The target is the HIT domain of NitFhit, the nitrilase and fragile histidine triad fusion protein of Drosophila melanogaster.

Target sequence: DRPFATNIVDKRTIFYESEHCFAFTNLRCVVKGHVLVSTKRVTPRLCGLDCAEMADMFTTVCLVQRLLEKIYQTTSATVTVQDGAQAGQTVPHVHFHIMPRRLGDFGH

Starting minibinder sequence: RNARRRFVFYDLDEKDYKKLDKAQDKYFKTGDKKELLRLMEKYKPKYPKRLRFFSELFLAFLALQ

Backbone model:
Amino acid sequence: DRPFATNIVDKRTIFYESEHCFAFTNLRCVVKGHVLVSTKRVTPRLCGLDCAEMADMFTTVCLVQRLLEKIYQTTSATVTVQDGAQAGQTVPHVHFHIMPRRLGDFGH
Amino acid sequence: RNARRRFVFYDLDEKDYKKLDKAQDKYFKTGDKKELLRLMEKYKPKYPKRLRFFSELFLAFLALQ
């Protein structure tokens, strides 16, 4: 299993790993294909990542986004991060939400 | 193991996961995807949901190359 702040991500939900990151499925699914990408190191804020972590994170996010777009037959995705508690970060560990998107999939 | 970027199969029996893992290493090292594709099809009856998902992921990955 991989730590996610004080939480544990079940290894069985993880489908991809990089040097500094891992990608896993989100149990609370807002749109079909909603996945998360997190750093392996437990750290709460984006600006706390070093350069190698930042490069690896965005490489991994972009790969995952492109995979999901192919699988769900779309050319768009929402890629978001809530950095800090006042932005709605509930788990104090850097993670990105990736959601393939289509016209009309969710209004709000 | 020193695989920096890889798909993972932690919910499979260990012996099956190790074979898929080794075939994935061969692909990343040599570009030869034949054994990985063969094993994915071989294991689909045993793990229908997981291997269907991983097949979708890997085929998408190949399309991006």

All structures and binding effects described here are computed, and would need experiments to confirm them.

## Trial 1: Positions 4 and 6

Arg4Thr + Arg6Phe alters the N-terminal loop of the starting binder, the first parent sequence. Arg4 grazes target Glu17, Ser18 and Glu19, while Arg6 makes a backbone hydrogen bond with target Glu17. The variant's predicted affinity is lower than that of the parent sequence, which is kept.

Phe6 lies against target Tyr16 and Leu67, and the binder shifts. Binder Arg5 takes over the backbone bond but loses its salt bridge to target Asp56. The new ring may pull the loop out of register by competing for the surface that binder Phe7 occupies.

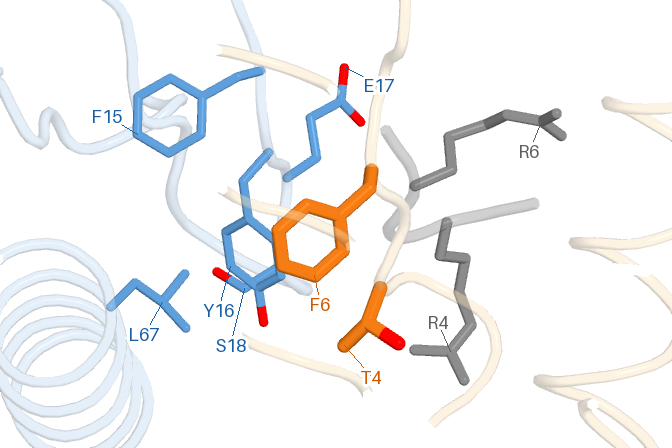
Arg6Phe + Arg4Thr near target Tyr16, Glu17 and Leu67, with the old binder overlaid on the new pose, old side chains gray, new ones orange and target residues blue. In every panel, a dashed line is a polar contact in that particular model; the description keeps to bonds found in a majority of the models.

## Trial 2: Positions 4, 5, 7 and 60

Arg4Leu + Arg5Phe + Phe7Ile + Ala60Leu changes the loop and helix 3. Beside the lightly engaged Arg4, Arg5 bonds to target Asp56 and Thr60. Phe7 contacts target Tyr16 and Leu67, and Ala60 meets target Leu67 and Lys70. The computed outcome is a large loss of binding, and the changes are dropped.

The loop slips: Leu4 now pairs with target Glu17, Phe5 moves to target Phe15 and Tyr16, and Ile7 has no stable partner. This altered register plausibly explains the loss, though no single change can be blamed.

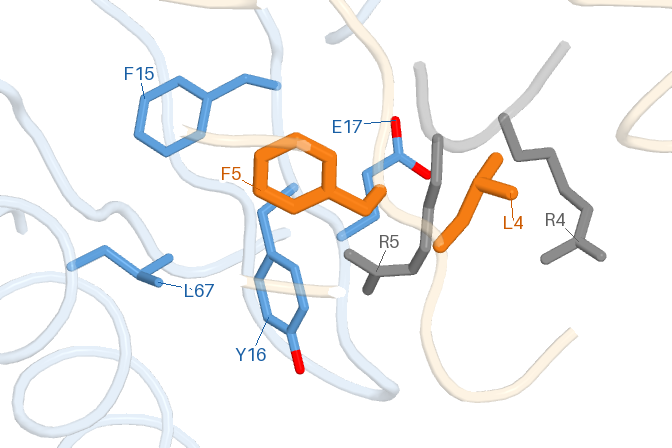
Arg5Phe + Arg4Leu near target Phe15, Tyr16 and Glu17, with the old binder overlaid.

## Trial 3: Positions 2, 52, 53 and 64

Asn2His + Arg52Gly + Phe53Ile + Leu64Ile replaces two residues without steady contacts, along with Phe53, which touches target Phe15, and Leu64, which touches target Arg66, Leu67 and Lys70. In predicted binding, the variant is essentially unchanged, so the parent sequence stays.

Ile53 loses contact, while Ile64 adds a backbone hydrogen bond to target Arg66. Losses and gains may cancel.

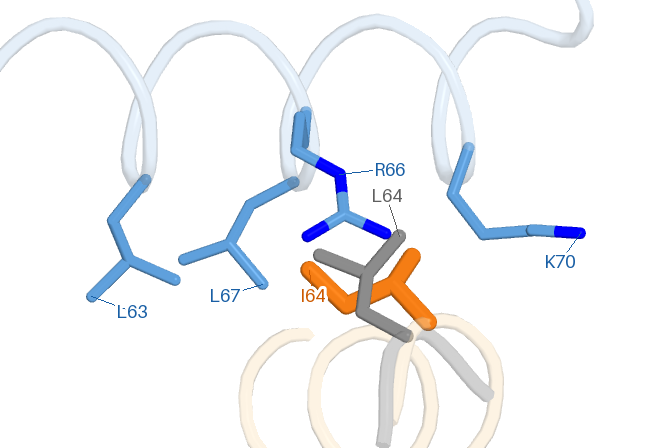
Leu64Ile beside target Arg66, Leu67 and Lys70.

## Trial 4: Positions 5, 8, 16 and 56

In Arg5Phe + Val8Pro + Asp16Glu + Glu56Ser, the outgoing Arg5 pairs with target Asp56, Val8 bonds to the backbone of target Phe15, and Glu56 touches target Ile71. Binder Asp16 has no steady contact. The combination is predicted to be highly detrimental to binding and is discarded.

The binder cannot be placed reliably. Proline lacks an amide hydrogen, so it may disrupt backbone pairing, compounding the removal of the salt bridge.

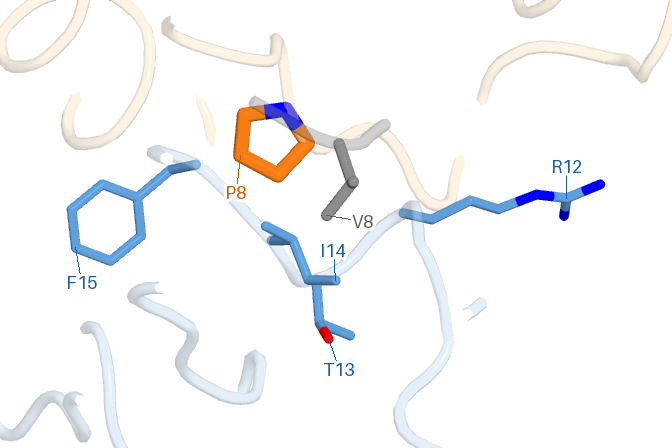
Val8Pro near target Ile14 and Phe15, with the old binder overlaid.

## Trial 5: Positions 4 and 64

Arg4Lys + Leu64Ile makes two conservative changes. Arg4 only brushes target residues 17 to 19, whereas Leu64 rests on target Arg66, Leu67 and Lys70. Modelled affinity is higher, and this variant becomes the parent sequence.

Lys4 lies against target Glu19 and pairs with its backbone, while Ile64 again bonds to target Arg66. These bonds may secure both ends of the binder. Leu64Ile also appears in the neutral trial 3, so its own share is unclear.

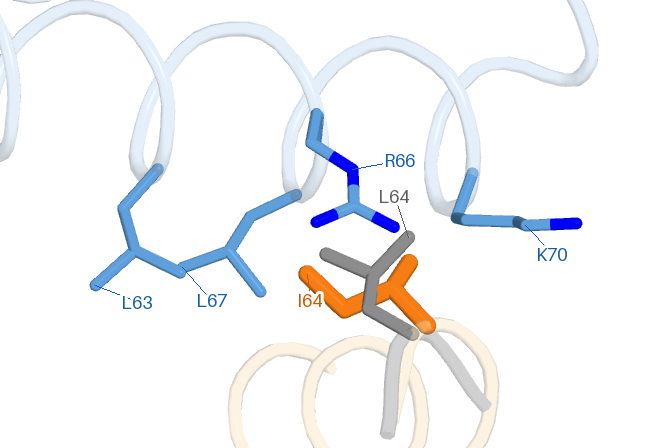
Leu64Ile among target Leu63, Arg66, Leu67 and Lys70.

## Trial 6: Positions 1, 4, 11 and 52

Arg1Gln + Lys4Gly + Asp11Gly + Arg52Gly removes the side chains of Lys4 and Asp11, which touch target Glu19 and Arg12 respectively. Neither binder arginine has a steady contact. The predicted outcome is no real change in binding, and the parent sequence is retained.

Gly4 bonds to the backbones of target Ser18 and Glu19, suggesting that this position can serve without a side chain.

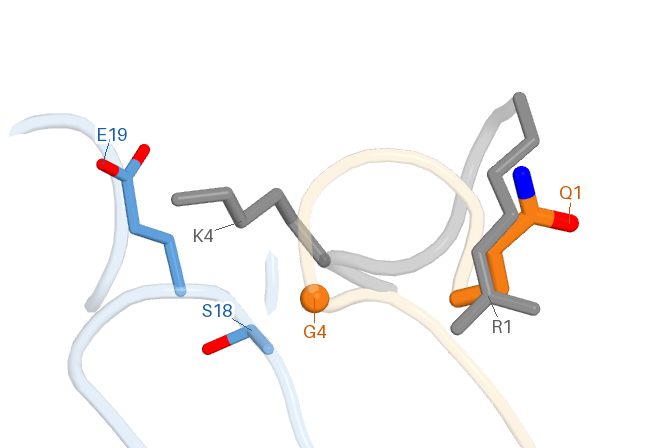
Lys4Gly + Arg1Gln with target Ser18 and Glu19.

## Trial 7: Position 56

Glu56Leu makes a helix 3 residue that touches target Ile71 hydrophobic. Binding-wise, the variant is computed to be about the same and is not adopted.

Leu56 touches the same isoleucine. The carbon portion of glutamate probably already supplies what this contact needs.

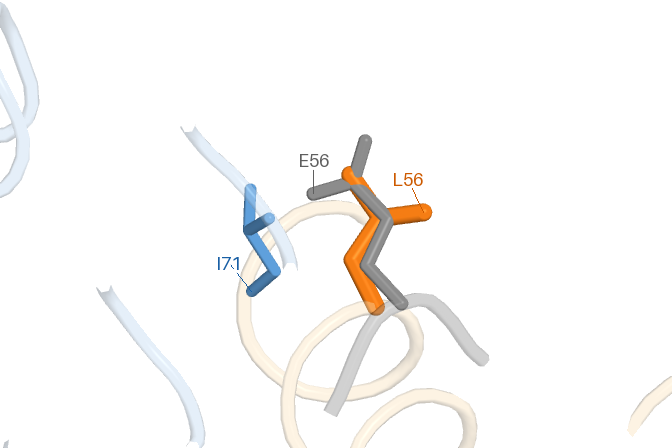
Glu56Leu beside target Ile71.

## Trial 8: Positions 5, 6, 57 and 61

Arg5Ser + Arg6Tyr + Leu57Tyr + Phe61Leu alters polar and nonpolar contacts together. Arg5 bonds to target Tyr16, Asp56 and Thr60, and Arg6 to the backbone of target Glu17. Leu57 meets target Phe15, while Phe61 covers target Leu63 and Leu67. The set is expected to be strongly detrimental to binding and is rejected.

No dependable pose emerges. Serine cannot reproduce arginine's reach or charge, but the other changes may also contribute.

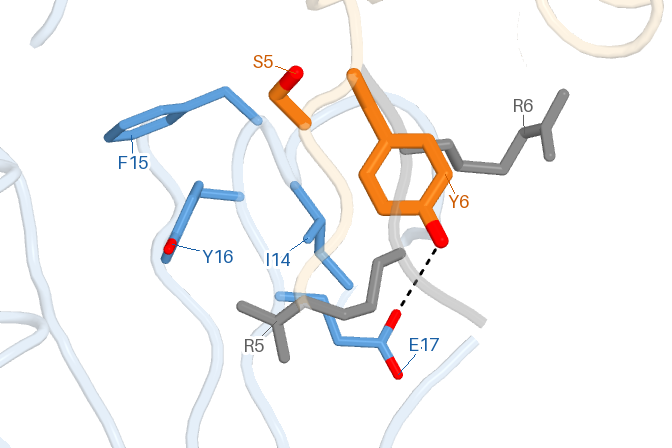
Arg5Ser + Arg6Tyr near target Tyr16 and Glu17, with the old binder overlaid.

## Trial 9: Positions 3, 4, 11 and 50

In Ala3Asn + Lys4Gly + Asp11Gly + Arg50Lys, the outgoing Ala3 has no steady partner, Lys4 and Asp11 touch target Glu19 and Arg12, and Arg50 bonds to the backbone of target Ile14. Predicted affinity is higher, and all four changes enter the parent sequence.

Lys50 bonds to the backbone of target Arg12 instead. Binder Phe53, Phe54 and Leu57 gain contacts with target Thr25, Phe15 and Leu67 respectively, suggesting that helix 3 settles more snugly. Both glycines also occur in the neutral trial 6, which hints at a role for Lys50 or Asn3 without isolating either.

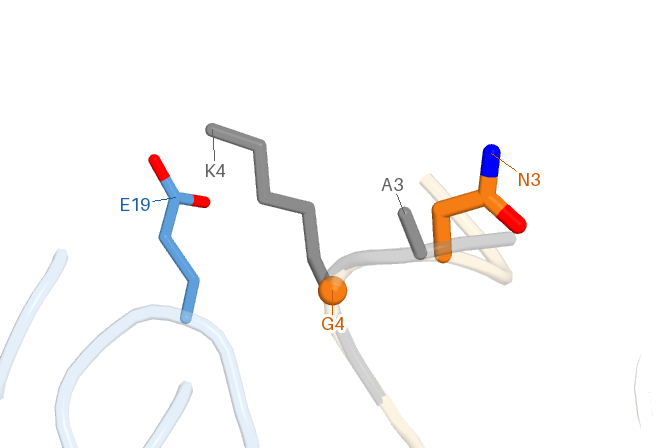
Lys4Gly + Ala3Asn near target Glu19.

## Trial 10: Positions 5, 11, 50 and 56

Arg5His + Gly11Asp + Lys50Arg + Glu56Lys reverses two recent changes, both beside target Arg12. It also replaces Arg5, which bonds to target Asp56 and Thr60, and Glu56, which touches target Ile71. The modelled outcome is a loss of binding, so the parent sequence stands.

His5 hydrogen-bonds to target Asp56 but forms no salt bridge, and the helix contacts gained in trial 9 disappear. Either effect could account for the decline.

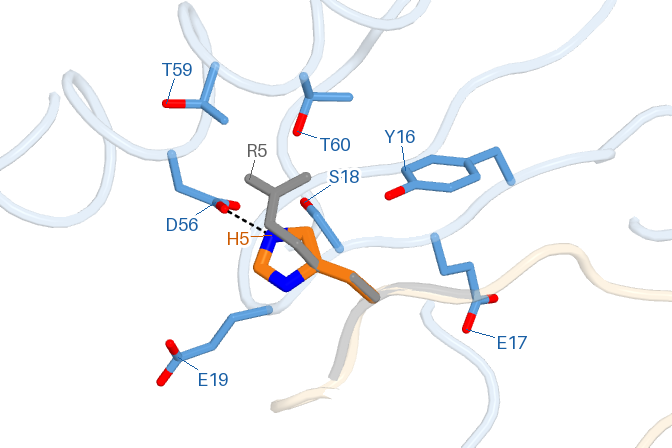
Arg5His near target Tyr16, Ser18, Asp56 and Thr60.

## Trial 11: Position 50

Lys50Leu replaces the lysine that bonds to the backbone of target Arg12. Predicted binding is effectively unchanged, and Lys50 stays.

Leu50 makes no lasting target contact. The hydrogen bond therefore seems dispensable, and is unlikely to explain trial 9 by itself.

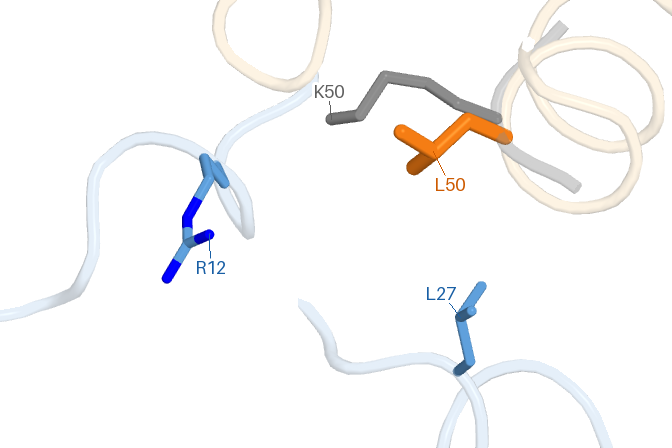
Lys50Leu with target Arg12 and Leu27.

## Trial 12: Position 4

Gly4Pro stiffens the loop where glycine skims target Glu17, Ser18 and Glu19. The change is predicted to be neutral for binding and is not carried forward.

Pro4 rests against target Glu19, while binder Tyr10 loses its hydrogen bond to target Glu17. Accepting both glycine and proline suggests that position 4 is permissive.

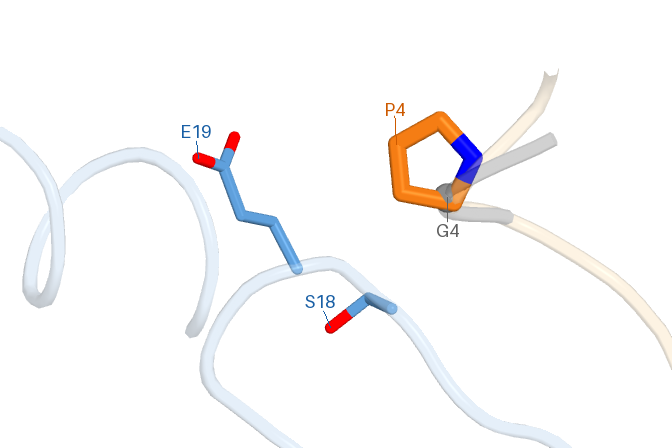
Gly4Pro beside target Ser18 and Glu19.

## Trial 13: Position 11

Gly11Tyr adds a large aromatic side chain where glycine hardly reaches target Arg12. Computed affinity is far lower than that of the parent sequence, which keeps its glycine.

Tyr11 presses against target Arg12, and binder Lys50 now lies close to that same positive charge. Crowding and repulsion are plausible causes: an added contact need not be a favorable one.

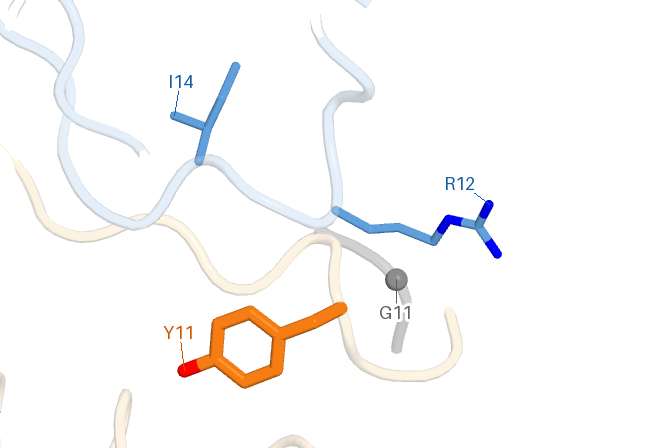
Gly11Tyr near target Arg12 and Ile14.

## Trial 14: Positions 1 and 5

Arg1Asn + Arg5Thr replaces two arginines. Arg1 has no steady contact, whereas Arg5 lies against target Ser18 and Thr59 and bonds to target Asp56 and Thr60. The predicted outcome is a large loss of binding, and both arginines are kept.

Thr5 retains only the contact with target Ser18, and Asn1 merely grazes the surface. Because Arg1 is also replaced in the neutral trial 6, the missing Arg5 network is the likelier cause.

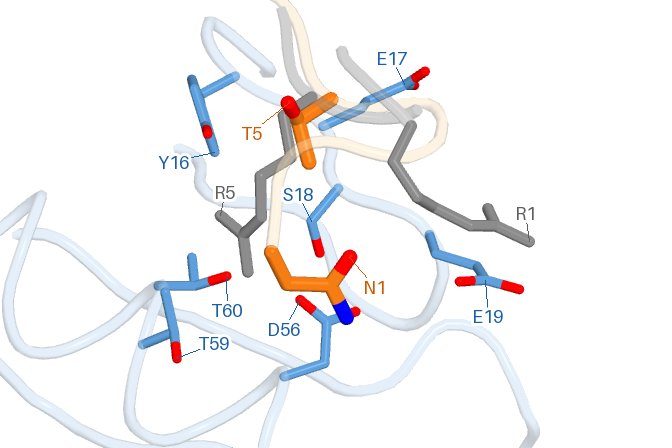
Arg5Thr + Arg1Asn with target Ser18, Asp56, Thr59 and Thr60.

## Trial 15: Positions 5 and 57

Arg5Phe + Leu57Phe puts rings in place of Arg5, the partner of target Asp56, and Leu57, which sits among target Phe15, Leu67 and Ile71. In modelled binding, the variant is severely impaired and is set aside.

Its pose is too uncertain to assign contacts. Phe5 cannot form a salt bridge, and Phe57 may be too bulky for its site.

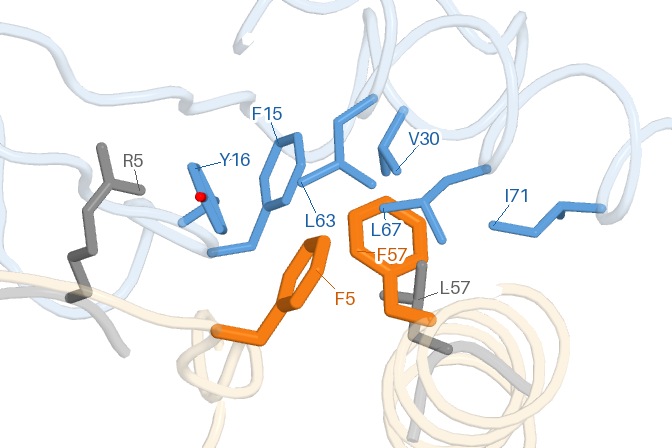
Arg5Phe + Leu57Phe near target Phe15, Tyr16, Leu67 and Ile71, with the old binder overlaid.

## Trial 16: Position 49

Lys49Ala shortens a helix 3 residue that just brushes target Leu27. The change is expected to be neutral for binding, leaving the parent sequence as it is.

Ala49 makes the same marginal contact, so the lysine probably contributes little to the interface.

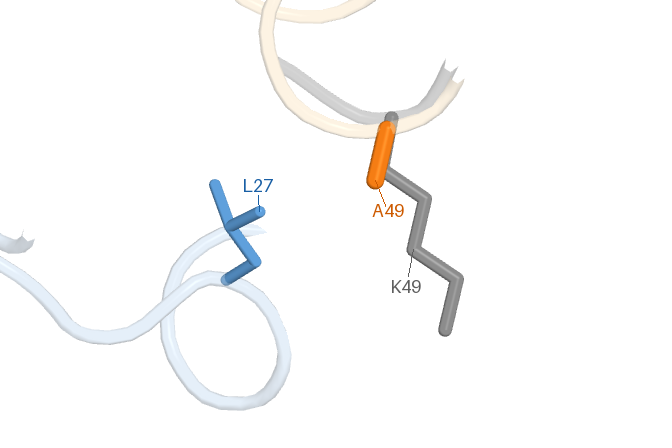
Lys49Ala beside target Leu27.

## Trial 17: Positions 53, 56, 61 and 64

Phe53Leu + Glu56Val + Phe61Leu + Ile64Trp reshapes the face of helix 3. Phe53 touches target Phe15, Thr25, Leu27 and Val30, and Glu56 meets target Ile71. Phe61 covers target Leu63 and Leu67, and Ile64 contacts target Arg66 and Lys70. Predicted affinity is much lower, and none of the changes is kept.

Both leucines cover less of the target than the rings they replace, Trp64 lacks the backbone bond to target Arg66, and the distant binder Arg5 loses its salt bridge. Redistributing bulk along the helix may disturb how the whole binder sits.

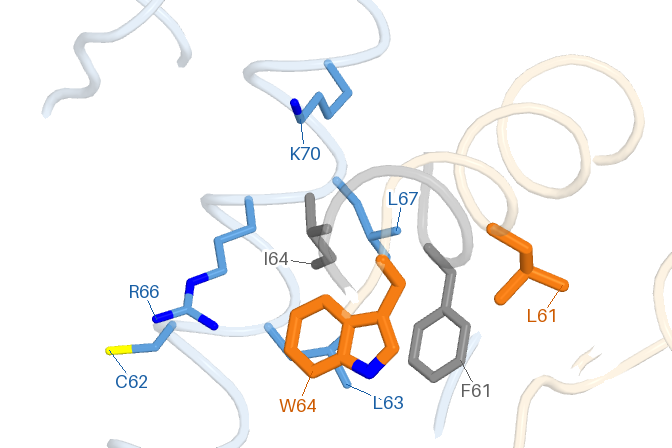
Ile64Trp + Phe61Leu near target Leu63, Arg66 and Leu67.

## Trial 18: Position 1

Arg1Gln removes a charged side chain that has no steady target contact. The computed outcome is no real change in binding, and the parent sequence remains.

Gln1 is equally unengaged, which supports attributing the loss in trial 14 mainly to position 5.

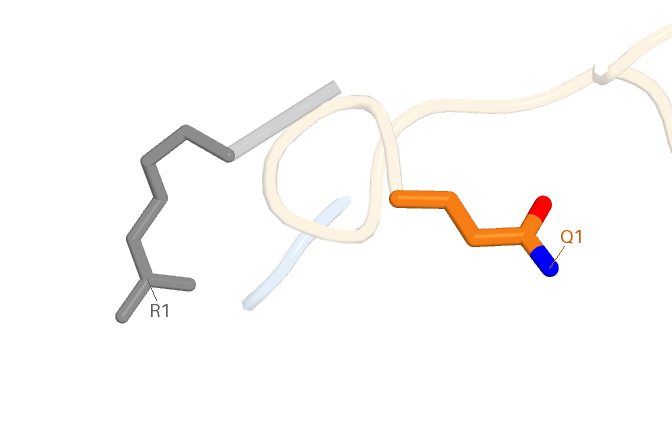
Arg1Gln with the old binder overlaid and no target residue close enough to draw.

## Trial 19: Position 54

Phe54Leu exchanges a ring that touches target Phe15 for a smaller, branched side chain. Predicted binding is improved, and the variant becomes the parent sequence.

Leu54 keeps that contact and also reaches target Thr13. Binder Leu51 gains a contact with target Arg12, and binder Phe7 with target Phe15, although binder Tyr10 loses its bond to target Glu17. Leucine probably lets the neighboring surfaces fit more closely.

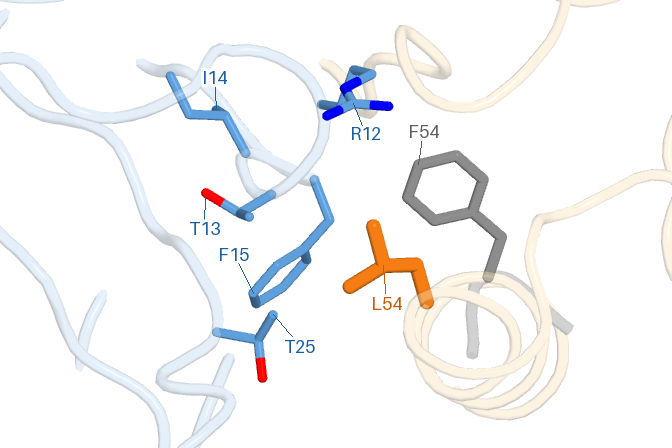
Phe54Leu near target Arg12, Thr13 and Phe15, with the old binder overlaid.

## What the predictions favor

The best design comes from trial 19 and is predicted to bind far better than the start. It carries Ala3Asn + Arg4Gly + Asp11Gly + Arg50Lys + Phe54Leu + Leu64Ile.

Final sequence: RNNGRRFVFYGLDEKDYKKLDKAQDKYFKTGDKKELLRLMEKYKPKYPKKLRFLSELFLAFLAIQ

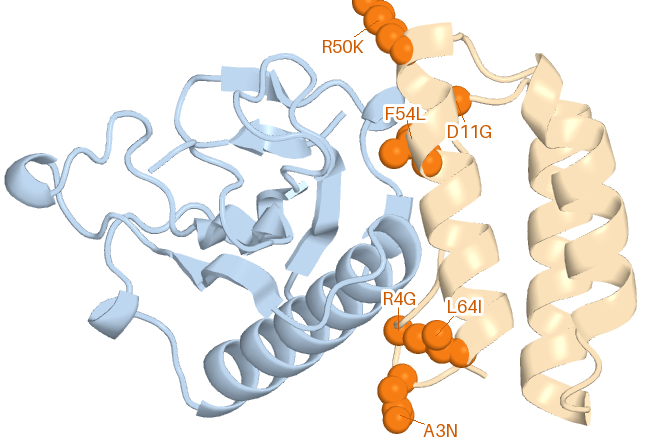
The final complex, with the target pale blue, the binder pale orange and side chains that differ from the start as orange spheres.

In the binder's loop, the predictions favor arginine at position 5, whose length and charge suit target Asp56, Thr60 and Tyr16. Every variant lacking it fares worse, though each also carries other changes. The backbones of binder Arg6 and Val8 pair with target Glu17 and Phe15, while binder Phe7 supplies a ring against target Phe15, Tyr16 and Leu67.

On helix 3, they favor a hydrophobic face with well-matched side chain sizes. Binder Leu51 and Leu54 meet target Thr13, and binder Leu57 spans target Phe15, Leu67 and Ile71. Binder Phe53, Ala60, Phe61 and Ile64 cover the target's helical surface from Leu63 to Tyr72. Binder positions 1, 4, 49, 50 and 56 tolerate the single changes tried.

The predictions argue against removing binder Arg5, shifting the loop's register or placing a bulky ring at position 11. With less certainty, because the changes come in groups, they also disfavor proline at position 8, aromatic residues at 6 and 57, and shrinking the rings at 53 and 61 while enlarging position 64.